The target is a PqqD family protein from Pseudomonadota: MTIAWPSATIVAADPNIVFCDLDNERVLLDLTSSRYFALNRVGVHVWETIATPTSVGALQDNIEQRFDVRPEQCRKDLESLLSNLSQFTLISVQHAPAS

The starting antibody Fv, numbered sequentially along each chain, is: VH: QVQLVQSGAEVKKPGASVKVSCKAFGYTFTNSAMHWVRQAPGQGLEWVGWILIENGITVYAQKFQGRVTMTRDTSISTAYMELSRLRSDDTAVYYCARGTLTAQGVRLSWGQGTMVTVSS VL: DIQMTQSPSSVSASVGDRVTIACQASQYIENALNWYQQRPGKAPQLLIYAADILESGVPSRFSGSGSGTDFTLTINSLQPEDFATYYCQQALTLDATFGGGTKLEIK

The two are predicted to dock like this:
């Protein structure tokens, strides 16, 4: 909540996370912790996109091209998702160096 | 309506192996985990392991590592548990249970159980 | 590895009594706790999930409460069909871990 996600921040999905599809959603399975995490449609798209290291700014642009969402709401939802994925160590985060 | 139908009771001698089957009805078999849980006579529930049906990934409780193998055949919606090098304290009812993964946690829906008796 | 401690191991009670069963997790599990009822000779049946949500068809005399590490199952006015064994199960991870069970017997 209080942690910002600058647009230059690079995120990438952990390639060792497996998944299974439930009726309408996808479930990520962390075999190390035996935890699982459900993703809705937008979350599945994000996860697939960050299979390649992707900046937060590029990720937001990608979501806005595919889904009919407002940019401010899209950014808020994206930051919430990334915070959750990072909290459970499902993604790697590379912060942009200070210039 | 979800239903799990298990194979019939087995009597085995120490050192043998047993393979229990669990046929699934009423849901998409590949969209779930299958858990195996056993219960010795008069005792509590003991988790043996699970298999993720879609890709066959398995996790076994430490106690059973090296003696248990869980498999599935998606063409006939059937999961299997094989336990080797049986001993008398493996005598138990073995349940399969569909693991439904929800945002509120894993929920189990149970088969009828298979009695496995290990005796000389 | 999450350990579940259930108490008491058995309870003697009469029809009409109120019974409370406790379950404690060794780690924080949020509200991811299920309760199962097992009648003699039968498979366990889901009673409560997410700590306090009744499974469809479960009578309202059953209730669950708690979060974090400490959970309770309450039966408010025991009926003859409620004499069974009750198990809690942490549901946070796929490694399903059960409490030791509480056998509820008629007094």
């Amino acid at each position: 909540m209080t942690i910002a996600w600058p647009s230059a921040t690079i995120v990438a999905a952990d390639p060792n996370i497996v998944f299974c599809d439930l009726d309408n959603e996808r479930v990520l399975l962390d075999l190390t912790s035996s935890r699982y995490f459900a993703l809705n449609r937008v979350g599945v798209h994000v996860w697939e996109t960050i299979a390649t290291p992707t900046s937060v700014g590029a990720l937001q642009d990608n979501i806005e091209q595919r889904f009919d969402v407002r940019p401010e709401q899209c950014r808020k939802d994206l930051e919430s998702l990334l915070s959750n994925l990072s909290q459970f160590t499902l993604i790697s985060v590379q912060h942009a160096p200070a210039s | 309506q979800v239903q799990l139908v298990q194979s019939g009771a087995e009597v085995k001698k120490p050192g043998a192996s047993v393979k229990v089957s669990c046929k699934a009805f009423g849901y998409t078999f590949t969209n779930s985990a299958m858990h195996w849980v056993r219960q010795a006579p008069g005792q509590g529930l003991e988790w043996v392991g699970w298999i993720l049906i879609e890709n066959g990934i398995t996790v076994y409780a430490q106690k059973f590592q090296g003696r248990v193998t869980m498999t599935r055949d998606t063409s006939i919606s059937t999961a299997y548990m094989e336990l080797s090098r049986l001993r008398s304290d493996d005598t138990a009812v073995y349940y399969c249970a569909r693991g439904t993964l929800t945002a509120q946690g894993v929920r189990l829906s149970w088969g009828q159980g298979t009695m496995v008796t290990v005796s000389s | 590895d999450i350990q579940m401690t259930q108490s008491p191991s058995s309870v003697s009670a009469s029809v009409g009594d109120r019974v409370t069963i406790a379950c404690q997790a060794s780690q924080y599990i949020e509200n991811a706790l299920n309760w199962y009822q097992q009648r003699p000779g039968k498979a366990p049946q889901l009673l409560i999930y997410a700590a306090d949500i009744l499974e469809s068809g479960v009578p309202s005399r059953f209730s669950g409460s708690g979060s974090g590490t400490d959970f309770t199952l309450t039966i408010n006015s025991l009926q003859p069909e409620d004499f069974a064994t009750y198990y809690c199960q942490q549901a946070l991870t796929l490694d399903a871990t059960f409490g030791g069970g509480t056998k509820l017997e008629i007094k």

All structures and binding outcomes here are computer predictions, not measurements.

## Trial 1: Heavy-chain 50 and 54

The replacements are heavy-chain W50->Y and E54->W. In the starting design, our first parent, W50 rests against target L29 and L31, while E54 sits near the similarly charged target D21.

Given both, the binder is expected to bind worse. The model cannot place this variant reliably, but any relief from charge repulsion seems outweighed by a smaller ring at 50 or extra bulk at 54.

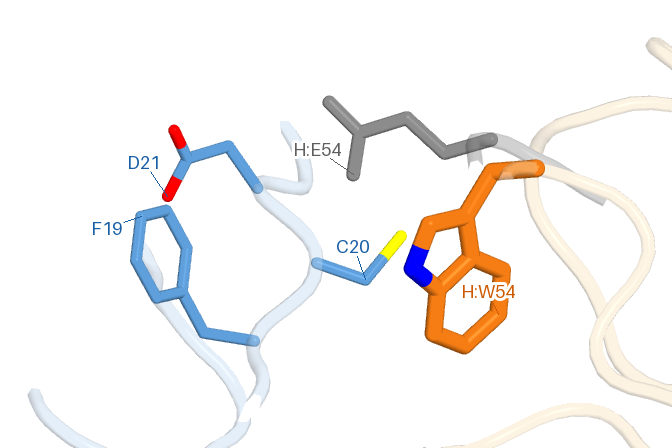
Heavy-chain E54->W beside target F19, C20 and D21, with the old side chain gray, the new one orange and target residues blue. Throughout, dashed lines are the polar contacts of just the one model drawn; only those that persist from model to model count as bonds in the text.

## Trial 2: Heavy-chain 57 and 105

Heavy-chain I57->V shortens a side chain touching target V18 and L31. Heavy-chain G105->A adds a methyl group where the CDR-H3 backbone hydrogen-bonds to target Y36.

The pair is predicted to be affinity-lowering. Its contacts are uncertain, though valine may cover less hydrophobic surface, and alanine may restrict the loop.

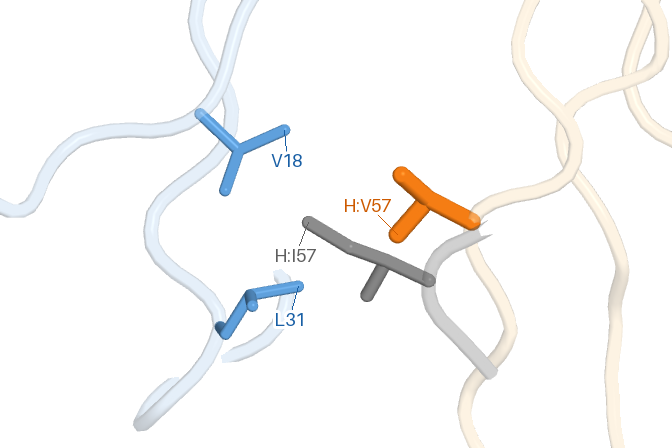
Heavy-chain I57->V with target V18 and L31.

## Trial 3: Light-chain 92 and 94

Light-chain L92->Y and L94->G both fall in CDR-L3. L92 lies against target R35, while L94 touches target L29 and forms a backbone-to-backbone hydrogen bond with target S34.

As modelled, this binder should bind far less avidly than the parent. No dependable pose emerges. Glycine could both remove packing and loosen the backbone, but the tyrosine may also contribute.

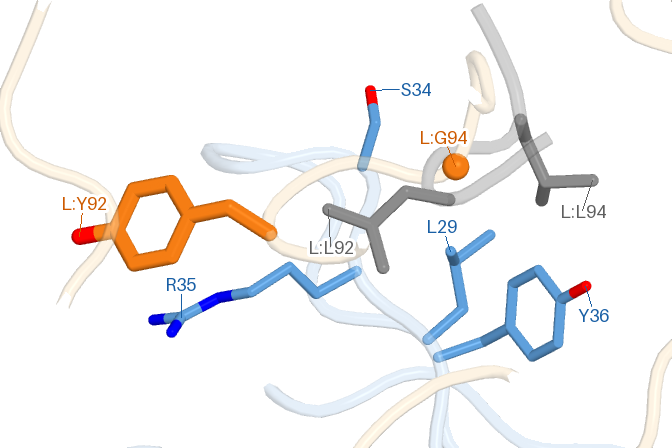
Light-chain L92->Y and L94->G with target L29, S34, R35 and Y36.

## Trial 4: Heavy-chain 52 and light-chain 93

Heavy-chain L52->Y enlarges a residue that only grazes target C20 and L29. Light-chain T93->I changes one nestled against target S34 and R35.

With these replacements, binding is expected to be weaker. The new geometry is unclear: a ring may crowd position 52, or isoleucine may suit its polar neighbors less well than threonine.

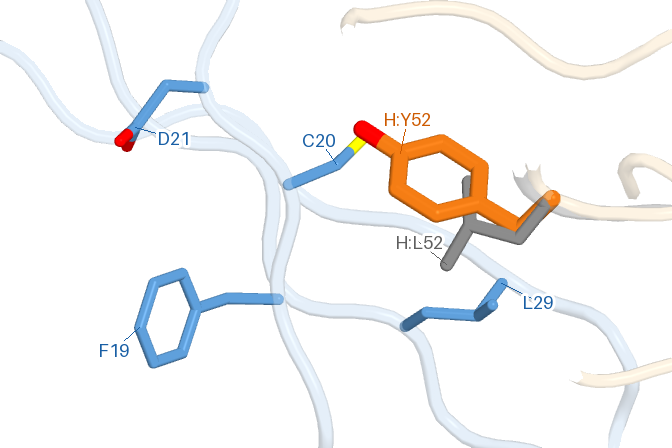
Heavy-chain L52->Y, laid onto the parent's pose, with target F19, C20, D21 and L29.

## Trial 5: Heavy-chain 52 and 102

Heavy-chain L52->M revisits that glancing contact with target C20 and L29. It comes with heavy-chain T102->I, where the backbone hydrogen-bonds to target Y36.

The prediction classes this variant as strongly affinity-lowering. Without a trustworthy pose, the contacts do not explain so large a drop.

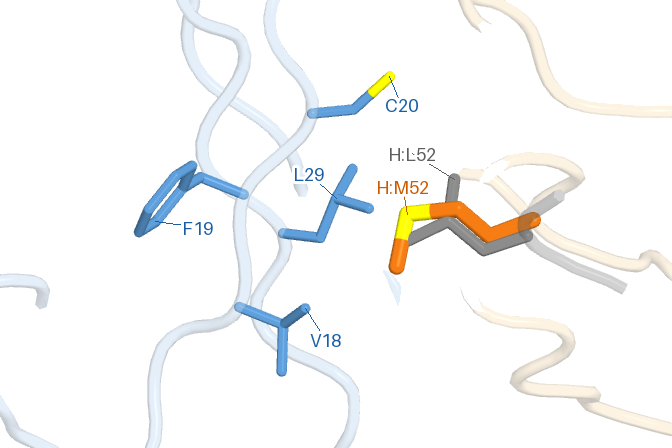
Heavy-chain L52->M near target V18, F19, C20 and L29.

## Trial 6: Heavy-chain 50

Heavy-chain W50->I, made alone, removes the indole that lies against target L29 and L31.

The binder is predicted to hold the target less avidly than the parent does. Isoleucine's placement is uncertain, but it probably cannot match the reach and broad face that tryptophan offers these leucines.

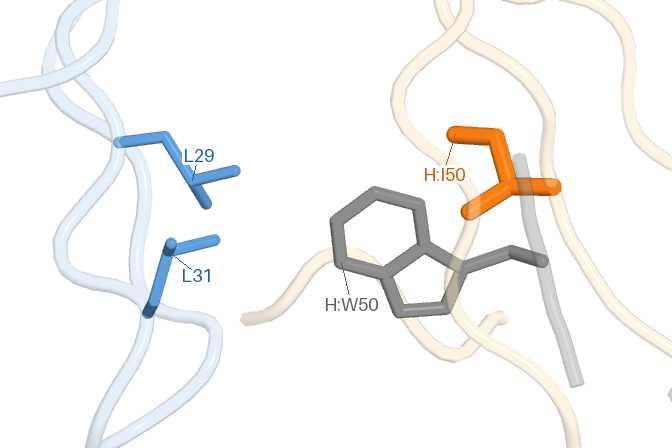
Heavy-chain W50->I with target L29 and L31.

## Trial 7: Heavy-chain 106 and light-chain 94

Heavy-chain V106->A trims a residue that meets target Y36 through both packing and a backbone hydrogen bond. Light-chain L94->K puts a charge where leucine engages target L29 and S34.

Given this pair, the antibody is expected to bind far worse. It has no settled pose. Plausible costs are reduced packing on Y36 and a charge beside the nonpolar L29.

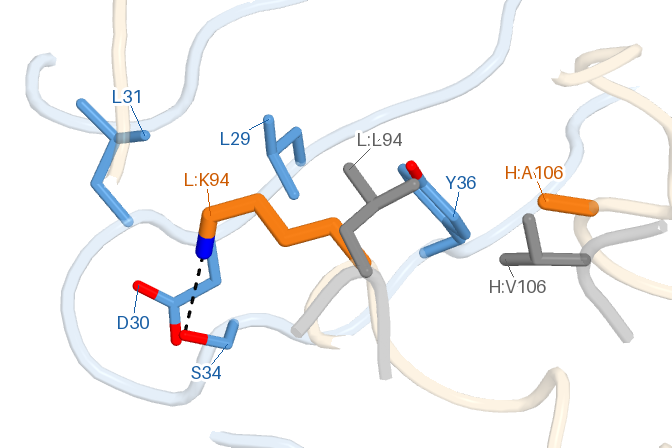
Light-chain L94->K and heavy-chain V106->A with target L29, D30, L31, S34 and Y36.

## Trial 8: Heavy-chain 31 and light-chain 94

Heavy-chain N31->S shortens a CDR-H1 residue touching target D21 and L22. Light-chain L94->D brings a negative charge to the contact with target L29 and S34.

This variant is computed to be strongly affinity-lowering. Its contacts are unresolved, but aspartate, like lysine, would be costly to bury against leucine. The serine's share is unknown.

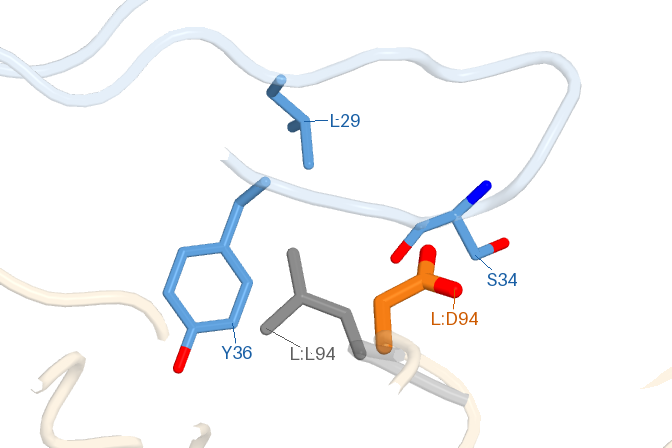
Light-chain L94->D, overlaid on the parent's pose, with target L29, S34 and Y36.

## Trial 9: Heavy-chain 101 and light-chain 53

Heavy-chain L101->I and light-chain I53->L each swap one isomer for another. L101 sits against target V27 and Y36, whereas I53 has no consistent target contact.

As modelled, the result should bind less avidly than the parent. No reliable structure shows why. Altered branching at 101 is the likelier cause, given its place in the interface, though it is not tested alone.

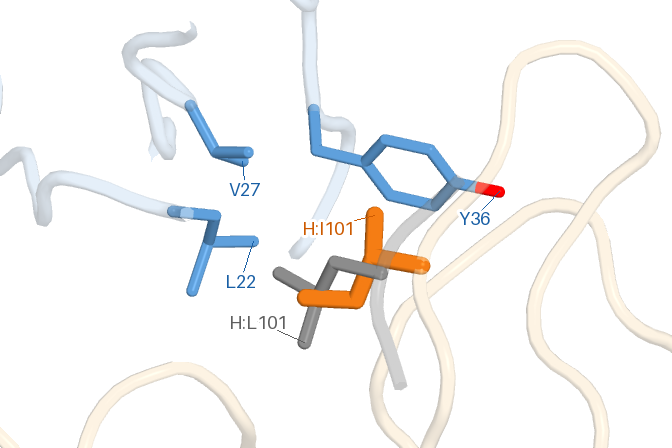
Heavy-chain L101->I among target L22, V27 and Y36.

## Trial 10: Heavy-chain 59

Heavy-chain V59->Y puts an aromatic ring in CDR-H2, where valine just brushes target L31.

With tyrosine here, the binder is expected to bind much worse. The model finds no convincing pose, so one possible reading is that a wide, rigid ring cannot adapt to the available space.

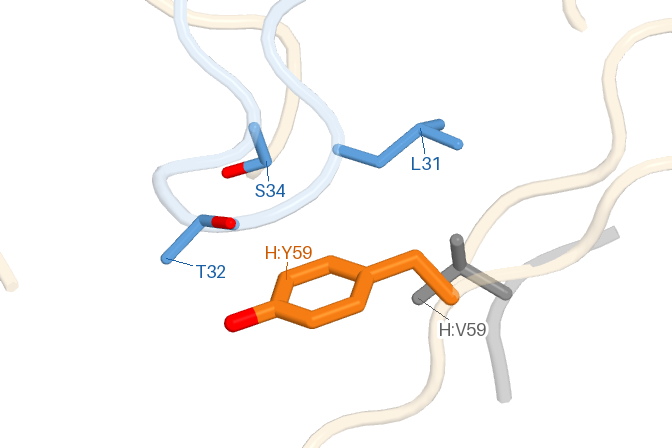
Heavy-chain V59->Y beside target L31, T32 and S34.

## Trial 11: Light-chain 92

Light-chain L92->R replaces the leucine resting on target R35.

The replacement is predicted to be affinity-lowering. Although the new contacts are unknown, repulsion between the arginines is a reasonable explanation. The added charge might also disturb the salt bridge between light-chain E30 and target R35.

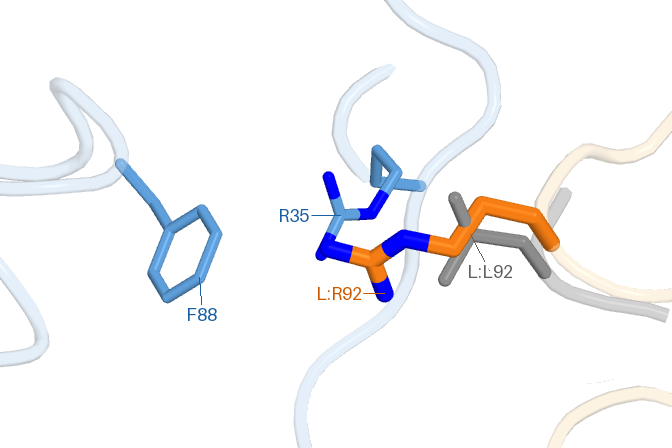
Light-chain L92->R, laid onto the parent's pose, with target R35 and F88.

## Trial 12: Light-chain 94 and 95

Light-chain L94->R and D95->K introduce adjacent positive charges. In the parent, L94 touches target L29, and both residues hydrogen-bond to target S34.

This variant is predicted to bind much less avidly than the parent, and it cannot be placed with confidence. It may sacrifice hydrophobic packing and the D95 hydrogen bond while making the loop too positive near target R35.

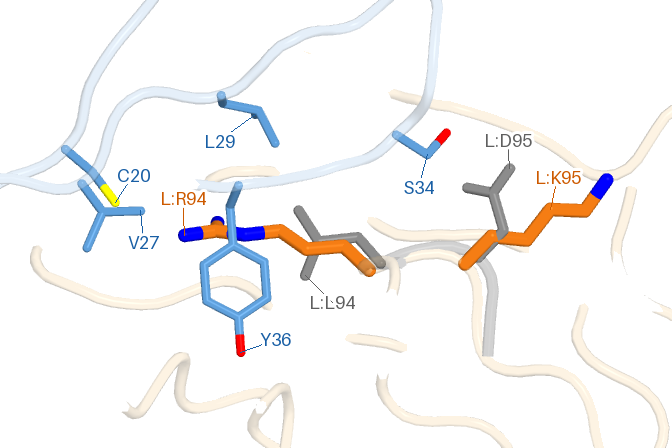
Light-chain L94->R and D95->K, overlaid on the parent's pose, with target C20, V27, L29, S34 and Y36.

## Trial 13: Light-chain 93 and 95

Light-chain T93->F enlarges the residue against target S34 and R35, and light-chain D95->K again replaces a hydrogen-bond partner of S34.

Given both, the binder is expected to bind far worse. The pose is uncertain, but the result suggests that CDR-L3 is sensitive even with L94 intact, whether to bulk, charge reversal or both.

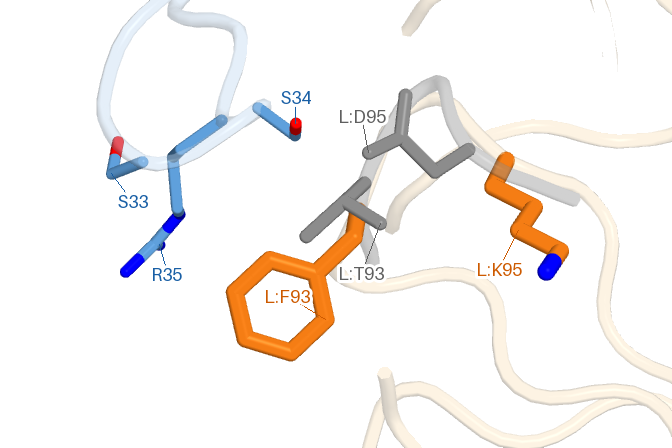
Light-chain T93->F and D95->K with target S33, S34 and R35.

## Trial 14: Heavy-chain 106 and 107

Heavy-chain V106->M lengthens the residue that touches target Y36 and bonds to it through the backbone. Heavy-chain R107->Y removes a charge with no lasting target contact.

The pair is predicted to be affinity-enhancing and becomes the new parent. M106 keeps the backbone bond, and Y107 still has no steady contact. Elsewhere, heavy-chain L101 gains packing against target E25 and light-chain L94 against target Y36, while heavy-chain T102 loses its bond to Y36. The benefit may come from the loops resettling, with neither replacement isolated as the cause.

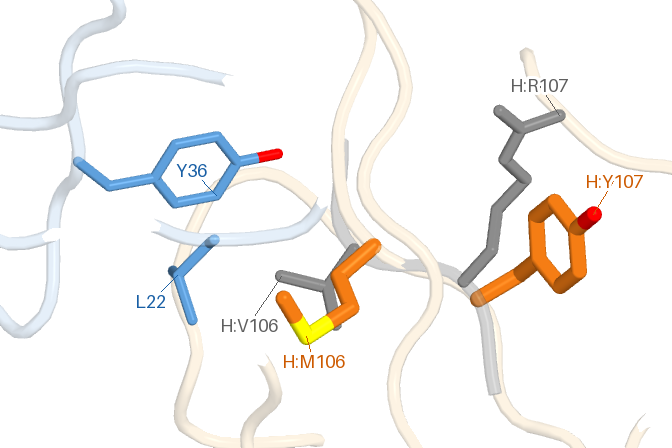
Heavy-chain V106->M and R107->Y with target L22 and Y36.

## Trial 15: Heavy-chain 99

Heavy-chain G99->L adds a side chain where CDR-H3 only skims target D23.

As modelled, this binder should bind more avidly than the parent, so the replacement is carried forward. Leucine makes only faint contact with target L22 and D23, which hardly explains the gain. It may fill spare space or steady the loop.

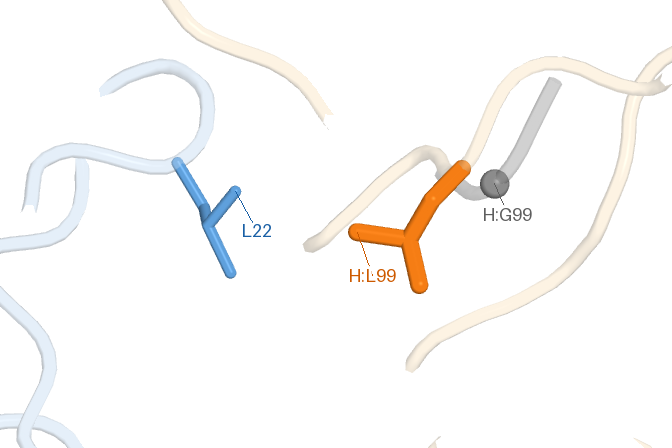
Heavy-chain G99->L beside target L22.

## Trial 16: Heavy-chain 31 and 59

The replacements are heavy-chain N31->K and V59->R. In the current parent, N31 shares a backbone-to-backbone hydrogen bond with target D23, and V59 scarcely reaches target L31.

Given both, the binder is predicted to bind better, and this variant becomes the parent. K31 keeps the backbone bond and leans against target D21. R59 hydrogen-bonds to the target L31 backbone and to target S34, which it also packs against, although heavy-chain W50 loses contact with L31.

Lysine plausibly suits the acidic neighborhood, while arginine, more flexible than the earlier tyrosine, may bend to reach polar partners. Either or both could supply the gain.

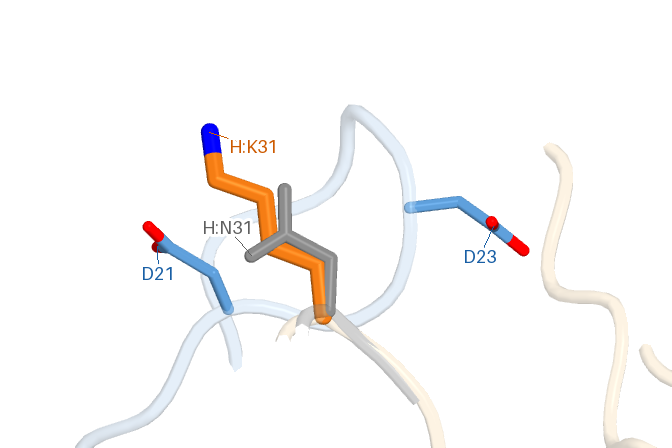
Heavy-chain N31->K with target D21 and D23.

## Trial 17: Heavy-chain 52

Heavy-chain L52->I moves the branch point of a side chain that now rests on target C20.

The replacement is predicted to be roughly affinity-preserving, and the parent stays unchanged. I52 touches target C20 and L29, and heavy-chain E54 gains a hydrogen bond to the target D21 backbone. Additional modelled contacts evidently need not mean stronger predicted binding.

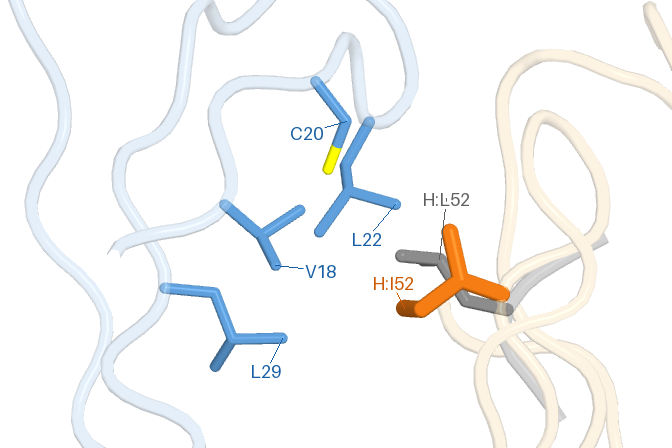
Heavy-chain L52->I among target V18, C20, L22 and L29.

## Trial 18: Heavy-chain 50 and light-chain 94

Heavy-chain W50->L and light-chain L94->Y both alter residues touching target L29. L94 also contacts target Y36 and pairs its backbone with target S34.

The variant is expected to bind far less avidly than the parent. Y94 keeps those interactions and adds packing against target L31 and S34, but L50 has no stable contact. Heavy-chain H35 gains a hydrogen bond to target Y36, and heavy-chain L52 reaches target V18 and L29. Meanwhile, heavy-chain K31 and R59 lose their bonds to the target backbone, and heavy-chain I57 loses target L31. The interface appears to shift, with the new contacts failing to compensate.

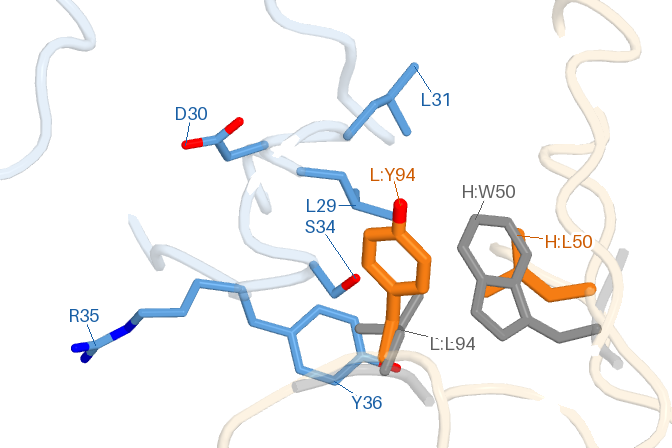
Light-chain L94->Y and heavy-chain W50->L with target L29, D30, L31, S34, R35 and Y36.

## What the predictions favor

The best design comes from trial 16 and carries heavy-chain N31->K, V59->R, G99->L, V106->M and R107->Y. It has a confidently modelled interface and is predicted to bind far better than the start.

Its sequence is: VH: QVQLVQSGAEVKKPGASVKVSCKAFGYTFTKSAMHWVRQAPGQGLEWVGWILIENGITRYAQKFQGRVTMTRDTSISTAYMELSRLRSDDTAVYYCARLTLTAQGMYLSWGQGTMVTVSS VL: DIQMTQSPSSVSASVGDRVTIACQASQYIENALNWYQQRPGKAPQLLIYAADILESGVPSRFSGSGSGTDFTLTINSLQPEDFATYYCQQALTLDATFGGGTKLEIK

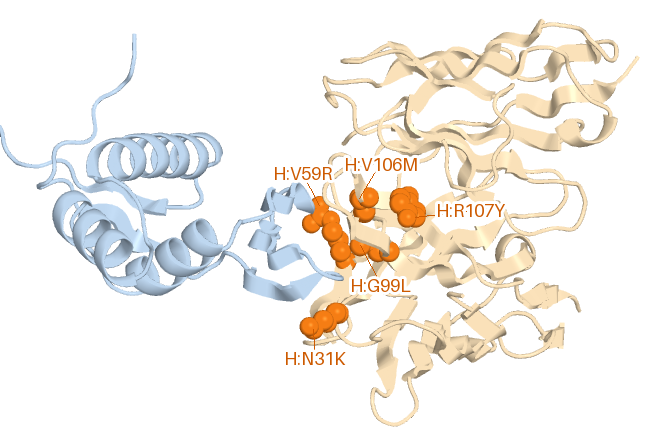
The final complex, with the target pale blue, the binder pale orange and side chains that differ from the start as orange spheres.

The predictions favor hydrophobic cover for the target's strands. Heavy-chain W50 and light-chain L94 meet target L29, heavy-chain I57 covers target V18 and L31, and either leucine or isoleucine at heavy-chain 52 suits target C20. Target Y36 is surrounded by heavy-chain L101 and M106 and light-chain L94, with a hydrogen bond to the light-chain A91 backbone. Leucine is preferred to glycine at heavy-chain 99 despite little direct contact.

Around that core, they favor complementary polar groups. Heavy-chain K31 lies against target D21, heavy-chain R98 forms a salt bridge with target D23, and heavy-chain R59 and light-chain D95 hydrogen-bond to target S34. Target R35 pairs with light-chain E30 and rests against the uncharged light-chain L92 and T93.

Single replacements argue against isoleucine at heavy-chain 50, tyrosine at heavy-chain 59 and arginine at light-chain 92. Every variant that replaces light-chain L94 or D95 is predicted to bind far worse, so although these are only changed alongside other residues, the safest choice is to keep both the leucine and the aspartate.